The target was a bacterial protein containing a blue (type 1) copper domain, a fold commonly associated with electron transfer. The site lay mostly on its loops, where methionines and prolines offered a nonpolar surface among glycines and polar side chains.

Target sequence: MAIVACSGGDKNAQQTSATQNDTAAAPATQNTGAATTAAGAAAPITGTIHEVKMIGDGQTYKFDPAKITIKKGDGIKWVMVSGGPHNVAFLNTPDAAKSQLSANMSSQMKELTSPMMMNPNETYTVSFANVPAGTYDYHCEPHAAMGMTGSVTVQ

The starting design was a helical minibinder of 68 residues: NKEELLEMIEEGAKEVGPELRGPFNLFTDWLGKSDLSMKQKMKLLRVFVKEFKKQLKKLRKKKRKANQ

Folding the sequences together gives this model.
């Protein structure tokens, strides 16, 4: 992989996550959001980013949609809409997927667990690039007992 | 600051009213068992109580209109 991770010196690619517009640095692929993936073995999103809302009204808490099917290379953006705090914590993740999924999750409170999102419109995005096909269950830790669960199936 | 967290939980329980006491108790049970630092626990509790008071106000407003 030529322009690979070692892009000598790491110059421009690091400035912004979404460098498609202004930068002339010739990164072969825009999907390299490479600036962020240079921090580790994260695999950048190469496909569609799907939105999942995190909603609560004091009595009912849910991910919307609760179940989603995506293609390899897609990502999911969780959006805090109401009733925080919310987070995304993956459950019973197969060992074969843990390393890659963890690498694809930026900040984590603990293993495979996003930070808390507290304010409306906060988001948390995870790439599923290089994550093995399968179904990955998760929940919102603060609201798990209230039924706030979800799953993503990677095909 | 364990005592401080417990005081905040007790006060929050009064503020969320009977309408949201069940969900509040589930949240504080999770919070107490979590591995979070005391600082993080207190921060999350403040956020949670703020959100519950907002939702309580909405629920009570709906009830008042329904009874009018």
């Amino acid at each position: 992989m030529a322009i690979v991770a070692c892009s000598g010196g790491d110059k421009n690619a690091q400035q912004t996550s979404a460098t498609q517009n202004d930068t002339a640095a010739a990164p072969a692929t825009q999907n390299t959001g490479a600036a962020t993936t240079a921090a580790g073995a994260a695999a950048p999103i190469t496909g569609t980013i799907h939105e999942v809302k995190m909603i609560g009204d004091g009595q009912t808490y849910k991910f919307d949609p609760a179940k989603i099917t995506i293609k390899k290379g897609d990502g999911i953006k969780w959006v805090m809409v109401s009733g925080g705090p919310h987070n995304v914590a993956f459950l019973n993740t197969p060992d074969a997927a843990k390393s890659q999924l963890s690498a694809n999750m930026s900040s984590q409170m603990k293993e495979l667990t996003s930070p808390m999102m507290m304010n409306p419109n906060e988001t948390y995005t995870v790439s599923f690039a290089n994550v093995p096909a399968g179904t990955y269950d998760y929940h919102c830790e603060p609201h798990a007992a209230m039924g706030m669960t979800g799953s993503v199936t990677v095909q | 600051n364990k005592e401080e967290l417990l005081e905040m939980i007790e006060e929050g329980a009064k503020e969320v009213g009977p309408e949201l006491r069940g969900p509040f108790n589930l949240f504080t049970d999770w919070l107490g068992k979590s591995d979070l630092s005391m600082k993080q626990k207190m921060k999350l509790l403040r956020v949670f109580v703020k959100e519950f008071k907002k939702q309580l106000k909405k629920l009570r407003k709906k009830k008042r209109k329904a009874n009018q």

The binder met the target mainly through its second and third helices and nearby loops. Every outcome and contact below reflects how a structure prediction model saw the interface, and none was measured in a laboratory. Each mutant was made from, and compared with, the best design so far, called the working design.

## Mutant 1: V47D

Binder V47, in helix 3, rested against target M118. Its change to aspartate was disfavored by the calculation. No reliable pose emerged, perhaps because a carboxylate is costly to bury against methionine.

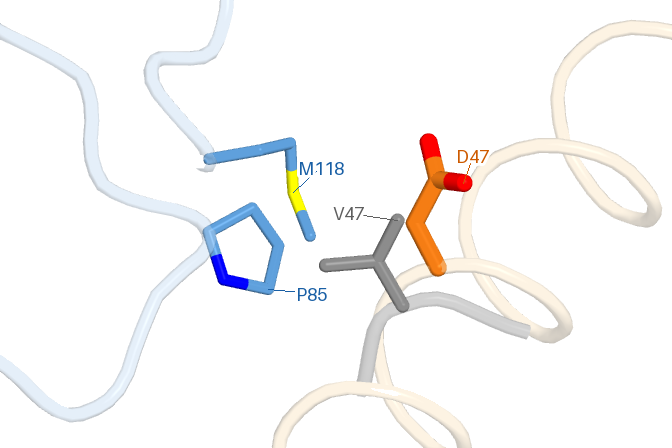
V47D near target P85 and M118, with the old side chain gray, the new one orange and target residues blue. Only one of the repeated predictions is pictured each time, with dashes for its possible hydrogen bonds; the text follows the consensus of the predictions, so the two can differ.

## Mutant 2: L44W+E51Q

In helix 3, L44 touched target P85, M116 and M118, while E51 lay against target G83 and G84. The double mutant underperformed in silico. It could not be placed with confidence, and either the added bulk or the lost charge might have been responsible.

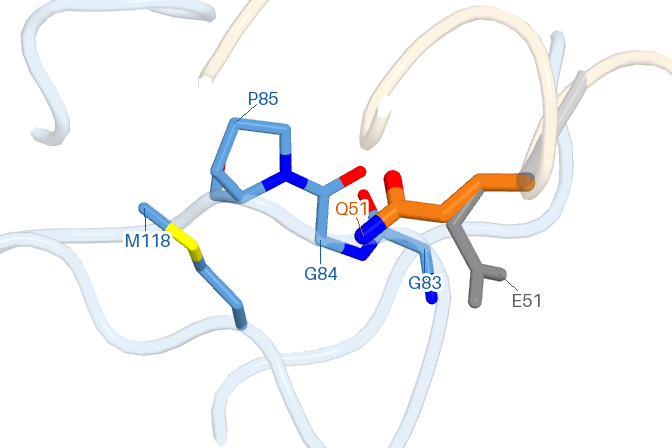
E51Q laid onto the earlier pose, near target G83, G84, P85 and M118.

## Mutant 3: E51L

Leucine alone replaced E51, the neighbor of target G83 and G84. Predicted binding was greatly reduced. The pose was uncertain, but the exposed backbone of these glycines may suit a polar partner better than a hydrocarbon.

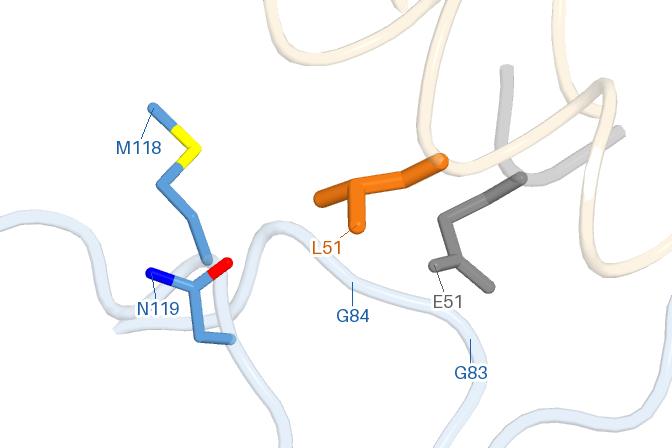
E51L beside target G83, G84, M118 and N119.

## Mutant 4: F48Y

This change added a hydroxyl to F48, which contacted target P85 and H143 from helix 3. It was predicted to be neutral and was not kept. Tyrosine touched the same two residues, suggesting that the hydroxyl added little.

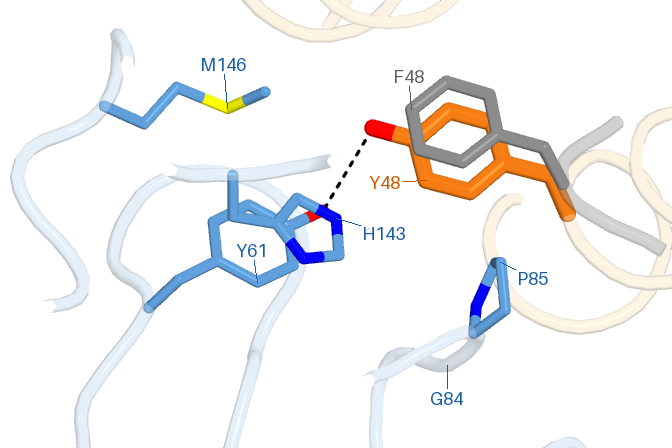
F48Y with target Y61, G84, P85, H143 and M146.

## Mutant 5: L36Y

L36, in the loop between helices 2 and 3, touched only target M109. Tyrosine here was favored by the calculation, and the mutant became the working design. Y36 reached target M109, K110, M116 and E141 and formed a hydrogen bond with E141. A broad ring with a polar tip probably suited this mixture of methionines and charged residues.

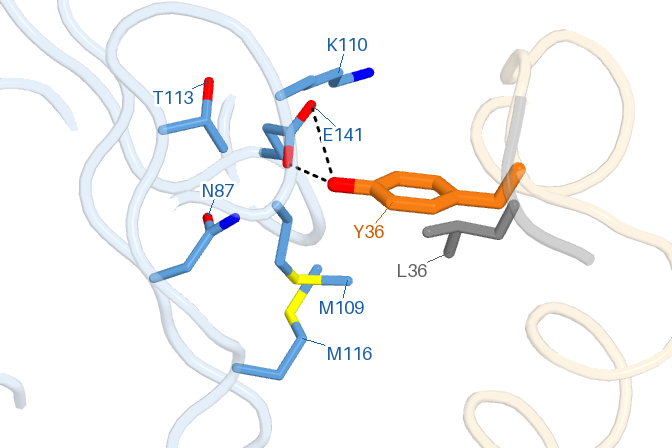
L36Y among target M109, K110, M116 and E141.

## Mutant 6: W30H

Histidine replaced W30, a helix 2 residue lying on target E141 and P142. The change was predicted to be strongly deleterious. The binder adopted a different pose, with H30 touching target M109, P115 and M116 and hydrogen bonding to the M116 backbone. The large indole may have been needed to hold the original orientation.

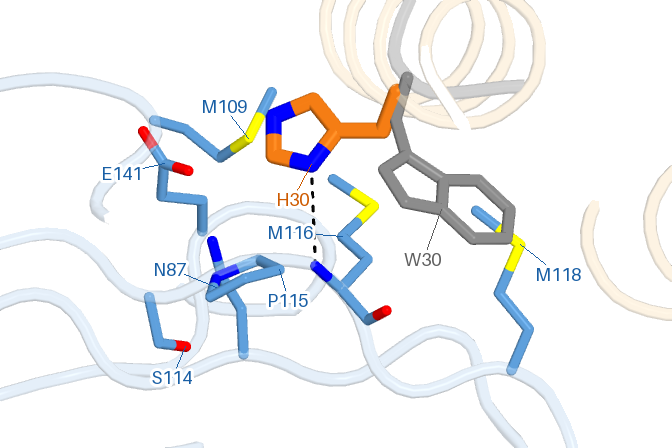
W30H near target M109, P115 and M116, with the old binder laid onto the new pose.

## Mutant 7: F48E

The ring of F48, still against target P85 and H143, was exchanged for glutamate. Predicted binding was greatly improved, and F48E joined L36Y in the working design. E48 retained both contacts and added a hydrogen bond to H143. The gain could have come from that bond, from removing a bulky ring, or from both.

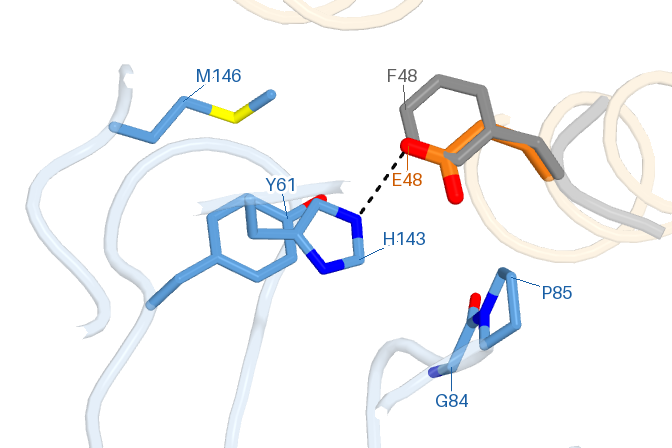
F48E beside target P85 and H143.

## Mutant 8: L44Y

Tyrosine took the place of L44, which sat on target P85 and M116. The calculation showed no clear preference, so leucine stayed. Y44 touched target M116 and M118, while binder W30 gained contact with M116 and a hydrogen bond to the target E141 backbone. These gains may have offset the loss of P85.

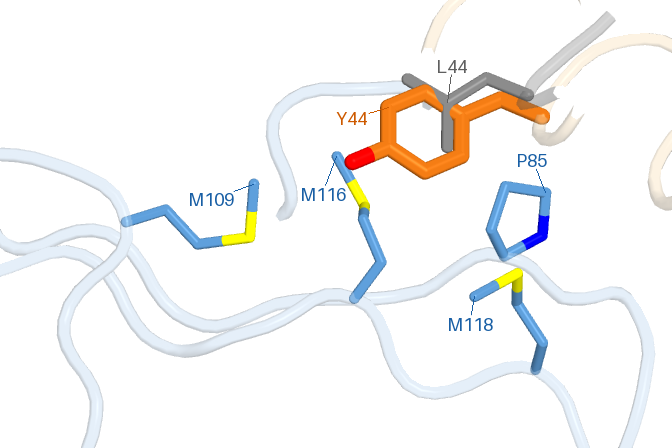
L44Y with target P85, M109, M116 and M118.

## Mutant 9: W30R+L44F

These changes replaced W30, on target E141 and P142, and L44, on target P85 and M116. The mutant underperformed by a wide margin in silico. R30 hydrogen bonded to the target E141 backbone and touched A145, while F44 met target M109, M116 and M118. Each position had lost its proline contact, a plausible cost, although the two effects could not be separated.

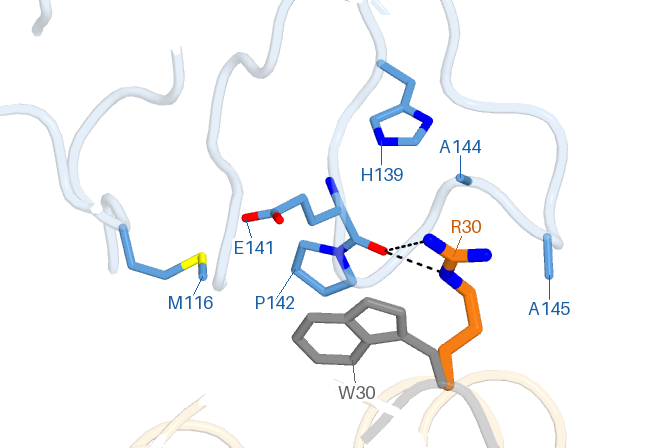
W30R near target E141, P142 and A145.

## Mutant 10: Y36I+E48V

Branched nonpolar residues replaced Y36 and E48, the hydrogen-bond partners of target E141 and H143, respectively. The calculation strongly disfavored the pair. I36 only grazed target M109, V48 kept only target P85, and binder V47 lost target M118. The reduced packing and missing bonds probably contributed, in unknown proportions.

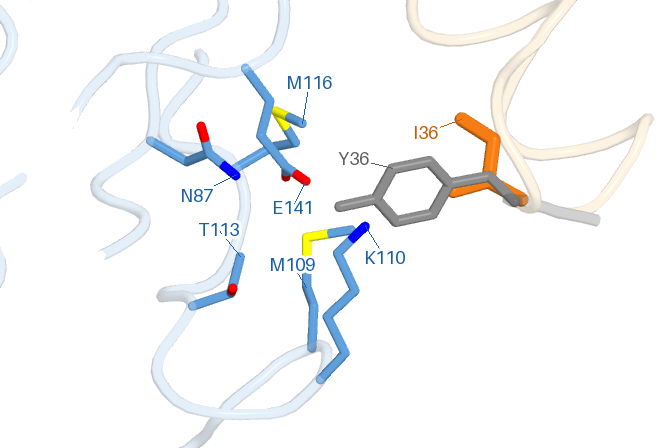
Y36I among target M109, K110, M116 and E141.

## Mutant 11: L26M+E48R

L26, in helix 2, contacted target A145 and M146, and E48 contacted target P85 and H143. With methionine and arginine in their places, predicted binding was sharply reduced. M26 kept the same partners, and so did R48, which hydrogen bonded to target H143 and the backbone of G83 and G84. The contacts did not explain the loss, though arginine's size or positive charge may have mattered.

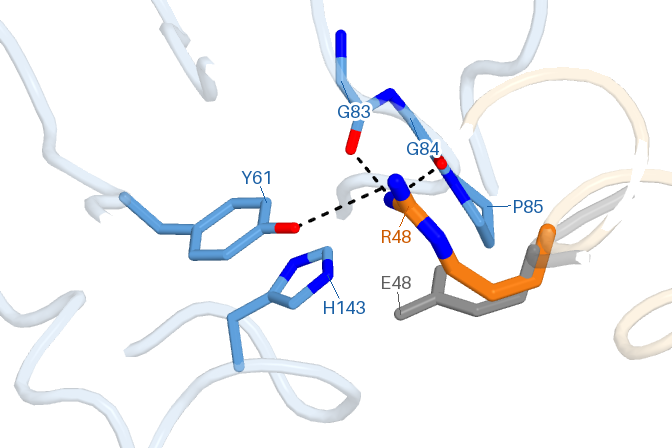
E48R with target G83, G84, P85 and H143.

## Mutant 12: L26V

L26, against target A145 and M146, was shortened to valine. This was predicted to be deleterious. Both contacts persisted, and binder W30 gained a hydrogen bond to the target E141 backbone, so the cause was not evident from the contacts. Valine's shorter reach or lower helix propensity might account for it.

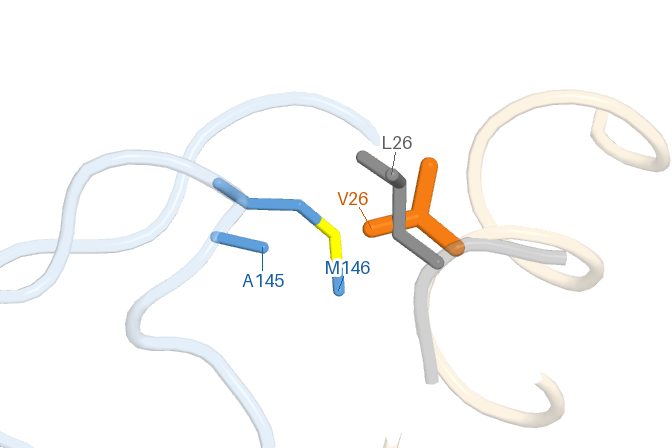
L26V beside target A145 and M146.

## Mutant 13: E48M+Q55R

Both changes lay in helix 3, where E48 touched target P85 and H143 and Q55 touched target D57. Together they were heavily disfavored by the calculation. The pose shifted, bringing M48 onto target P85, M116 and M118 and R55 onto target M118 and P120. Binder L20 and P23 both left target G58, suggesting that the new packing did not repay the loss of that loop.

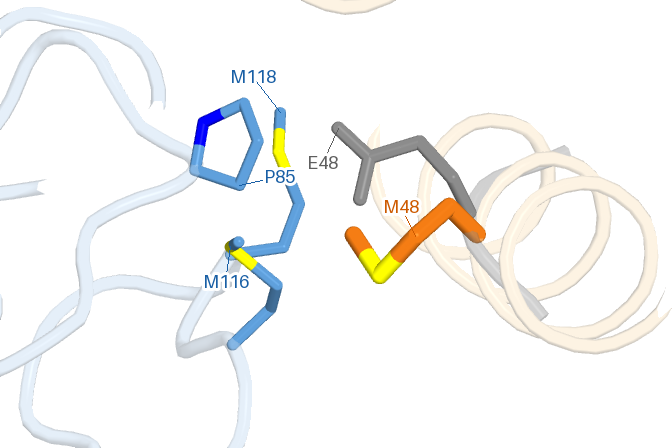
E48M near target P85, M116 and M118, with the old binder laid onto the new pose.

## Mutant 14: L26K

Lysine was substituted for L26, next to target A145 and M146. Predicted binding was essentially unchanged, and leucine was retained. K26 touched both residues, probably using its long hydrocarbon stem as leucine's stand-in while leaving its charge in solvent.

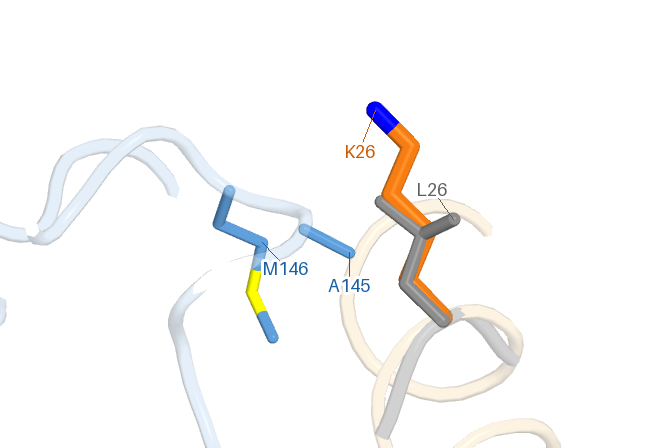
L26K beside target A145 and M146.

## Mutant 15: L20K

L20, in the loop before helix 2, lay against target G58 and Q59. The lysine mutant markedly underperformed in silico. K20 kept G58 but lost Q59, although binder W30 gained a hydrogen bond to the target E141 backbone. A compact nonpolar group may fit against this target loop better than a flexible, charged one.

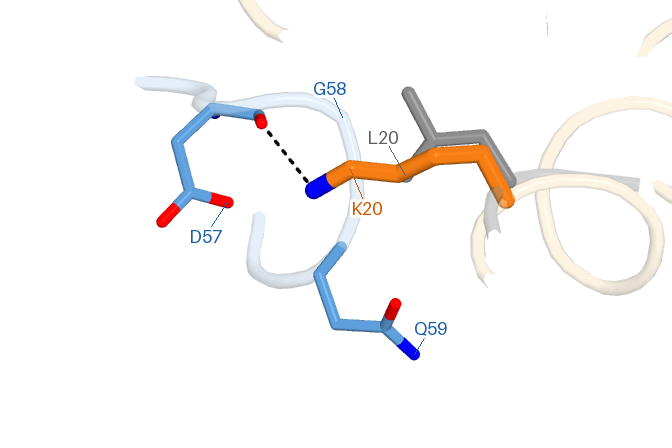
L20K with target D57, G58 and Q59.

## Mutant 16: R46K

R46, in helix 3, had no consistent partner on the target. Its change to lysine was predicted to be neutral and was not carried forward. K46 also stayed clear of the target, and preserving the charge presumably disturbed little.

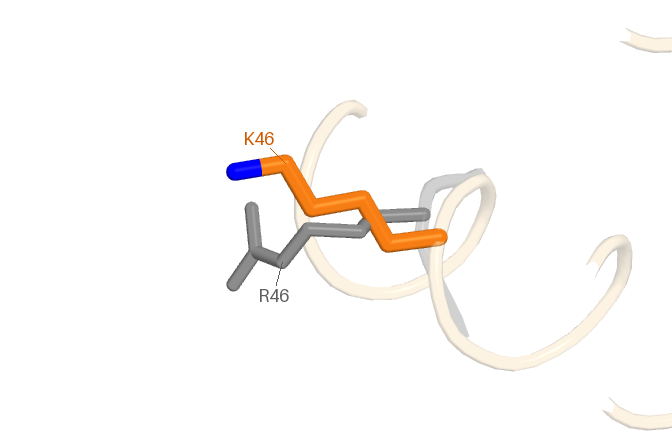
R46K, with no target residue near enough to be drawn.

## Mutant 17: Y36N

Asparagine replaced Y36, which spanned target M109, K110, M116 and E141. The change was predicted to be highly deleterious. No dependable pose was found. Although asparagine can form hydrogen bonds, it probably lacked the reach and surface area to cover this patch.

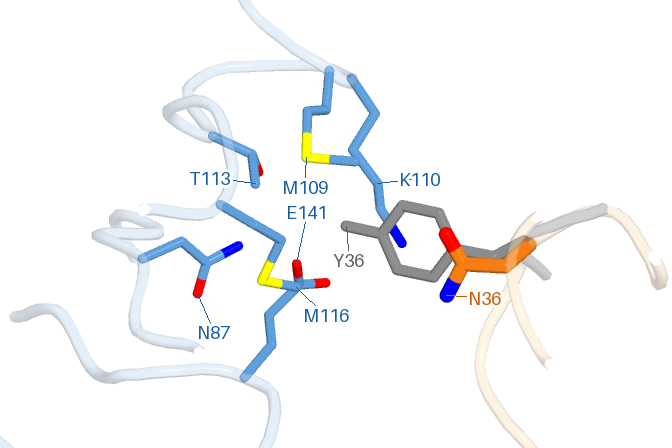
Y36N laid onto the earlier pose, among target M109, K110, M116 and E141.

## Mutant 18: F52L+Q55D

In helix 3, F52 touched target G58 and Q55 touched target D57. The double mutant outperformed the working design in silico and replaced it. L52 kept G58, while D55 contacted both D57 and G58 and hydrogen bonded to the G58 backbone. Binder E48 lost its contact with target P85. Aspartate readily accepts hydrogen bonds from backbone amides, which may have helped, but neither change was tested alone.

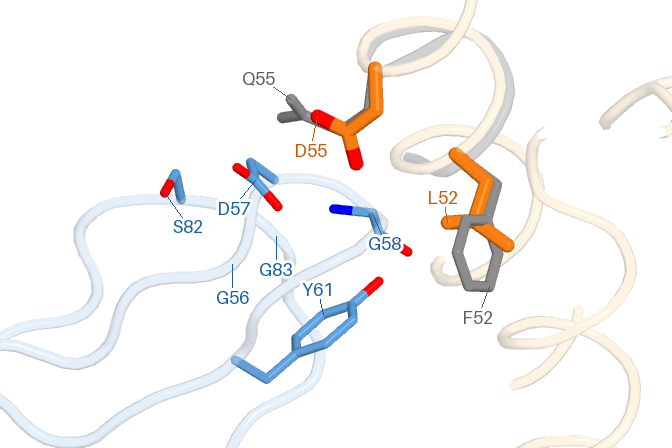
F52L+Q55D near target G56, D57, G58 and Y61.

## Mutant 19: E48A

E48, hydrogen bonded to target H143, was trimmed to alanine. Predicted binding was about the same, and glutamate stayed. A48 only brushed target G84 and P85, while binder F27 gained target P85 and binder L52 lost target G58. The bond to H143 thus appeared dispensable in this background, and the earlier gain from F48E may have owed much to removing the ring.

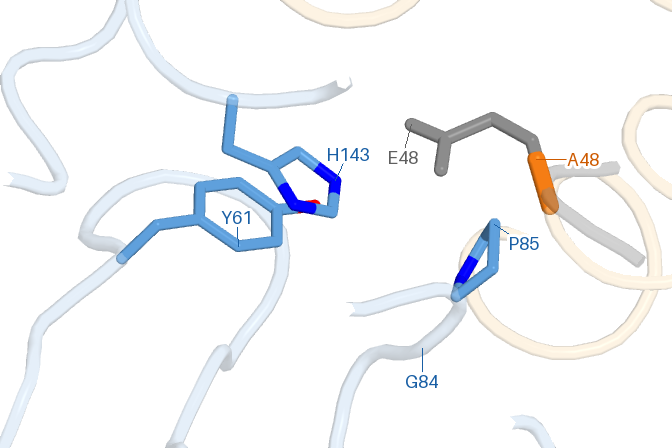
E48A with target Y61, G84, P85 and H143.

## The resulting design

The best design was mutant 18, which carried L36Y+F48E+F52L+Q55D and far outperformed the starting design in silico. Its interface was predicted with confidence.

Final sequence: NKEELLEMIEEGAKEVGPELRGPFNLFTDWLGKSDYSMKQKMKLLRVEVKELKKDLKKLRKKKRKANQ

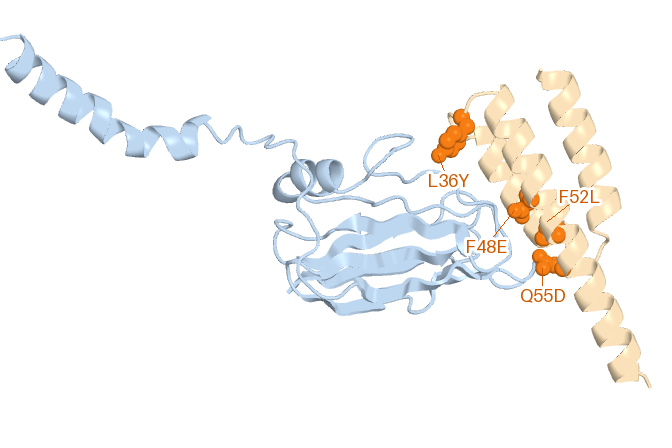
The final complex, with the target pale blue, the binder pale orange and the side chains that differ from the start as orange spheres.

The predictions favored large aromatic residues at two binder positions: tryptophan at 30, against target E141 and P142, and tyrosine at 36, covering target M109 and M116 and bonding to E141. Nonpolar packing came from binder L20 on target G58 and from binder L44 and V47 across target P85, M116 and M118, with tyrosine tolerated at 44. Binder position 26 accepted leucine or lysine against target A145 and M146.

Along helix 3, the predictions favored glutamate at 51, beside target G83, and the pairing of leucine at 52 with aspartate at 55, beside target D57 and G58. At binder position 48, facing target H143, glutamate was preferred to an aromatic ring, and alanine served about as well as glutamate.

The computed results argued against smaller polar residues at binder positions 30 and 36, lysine at 20, valine at 26, aspartate at 47 and leucine at 51. Mutants with arginine at 30, 48 or 55 were also strongly disfavored, though each carried a second change. Extra hydrogen bonds did not by themselves ensure better predicted binding, which appeared to depend also on matching each side chain's size and polarity to its patch of the target.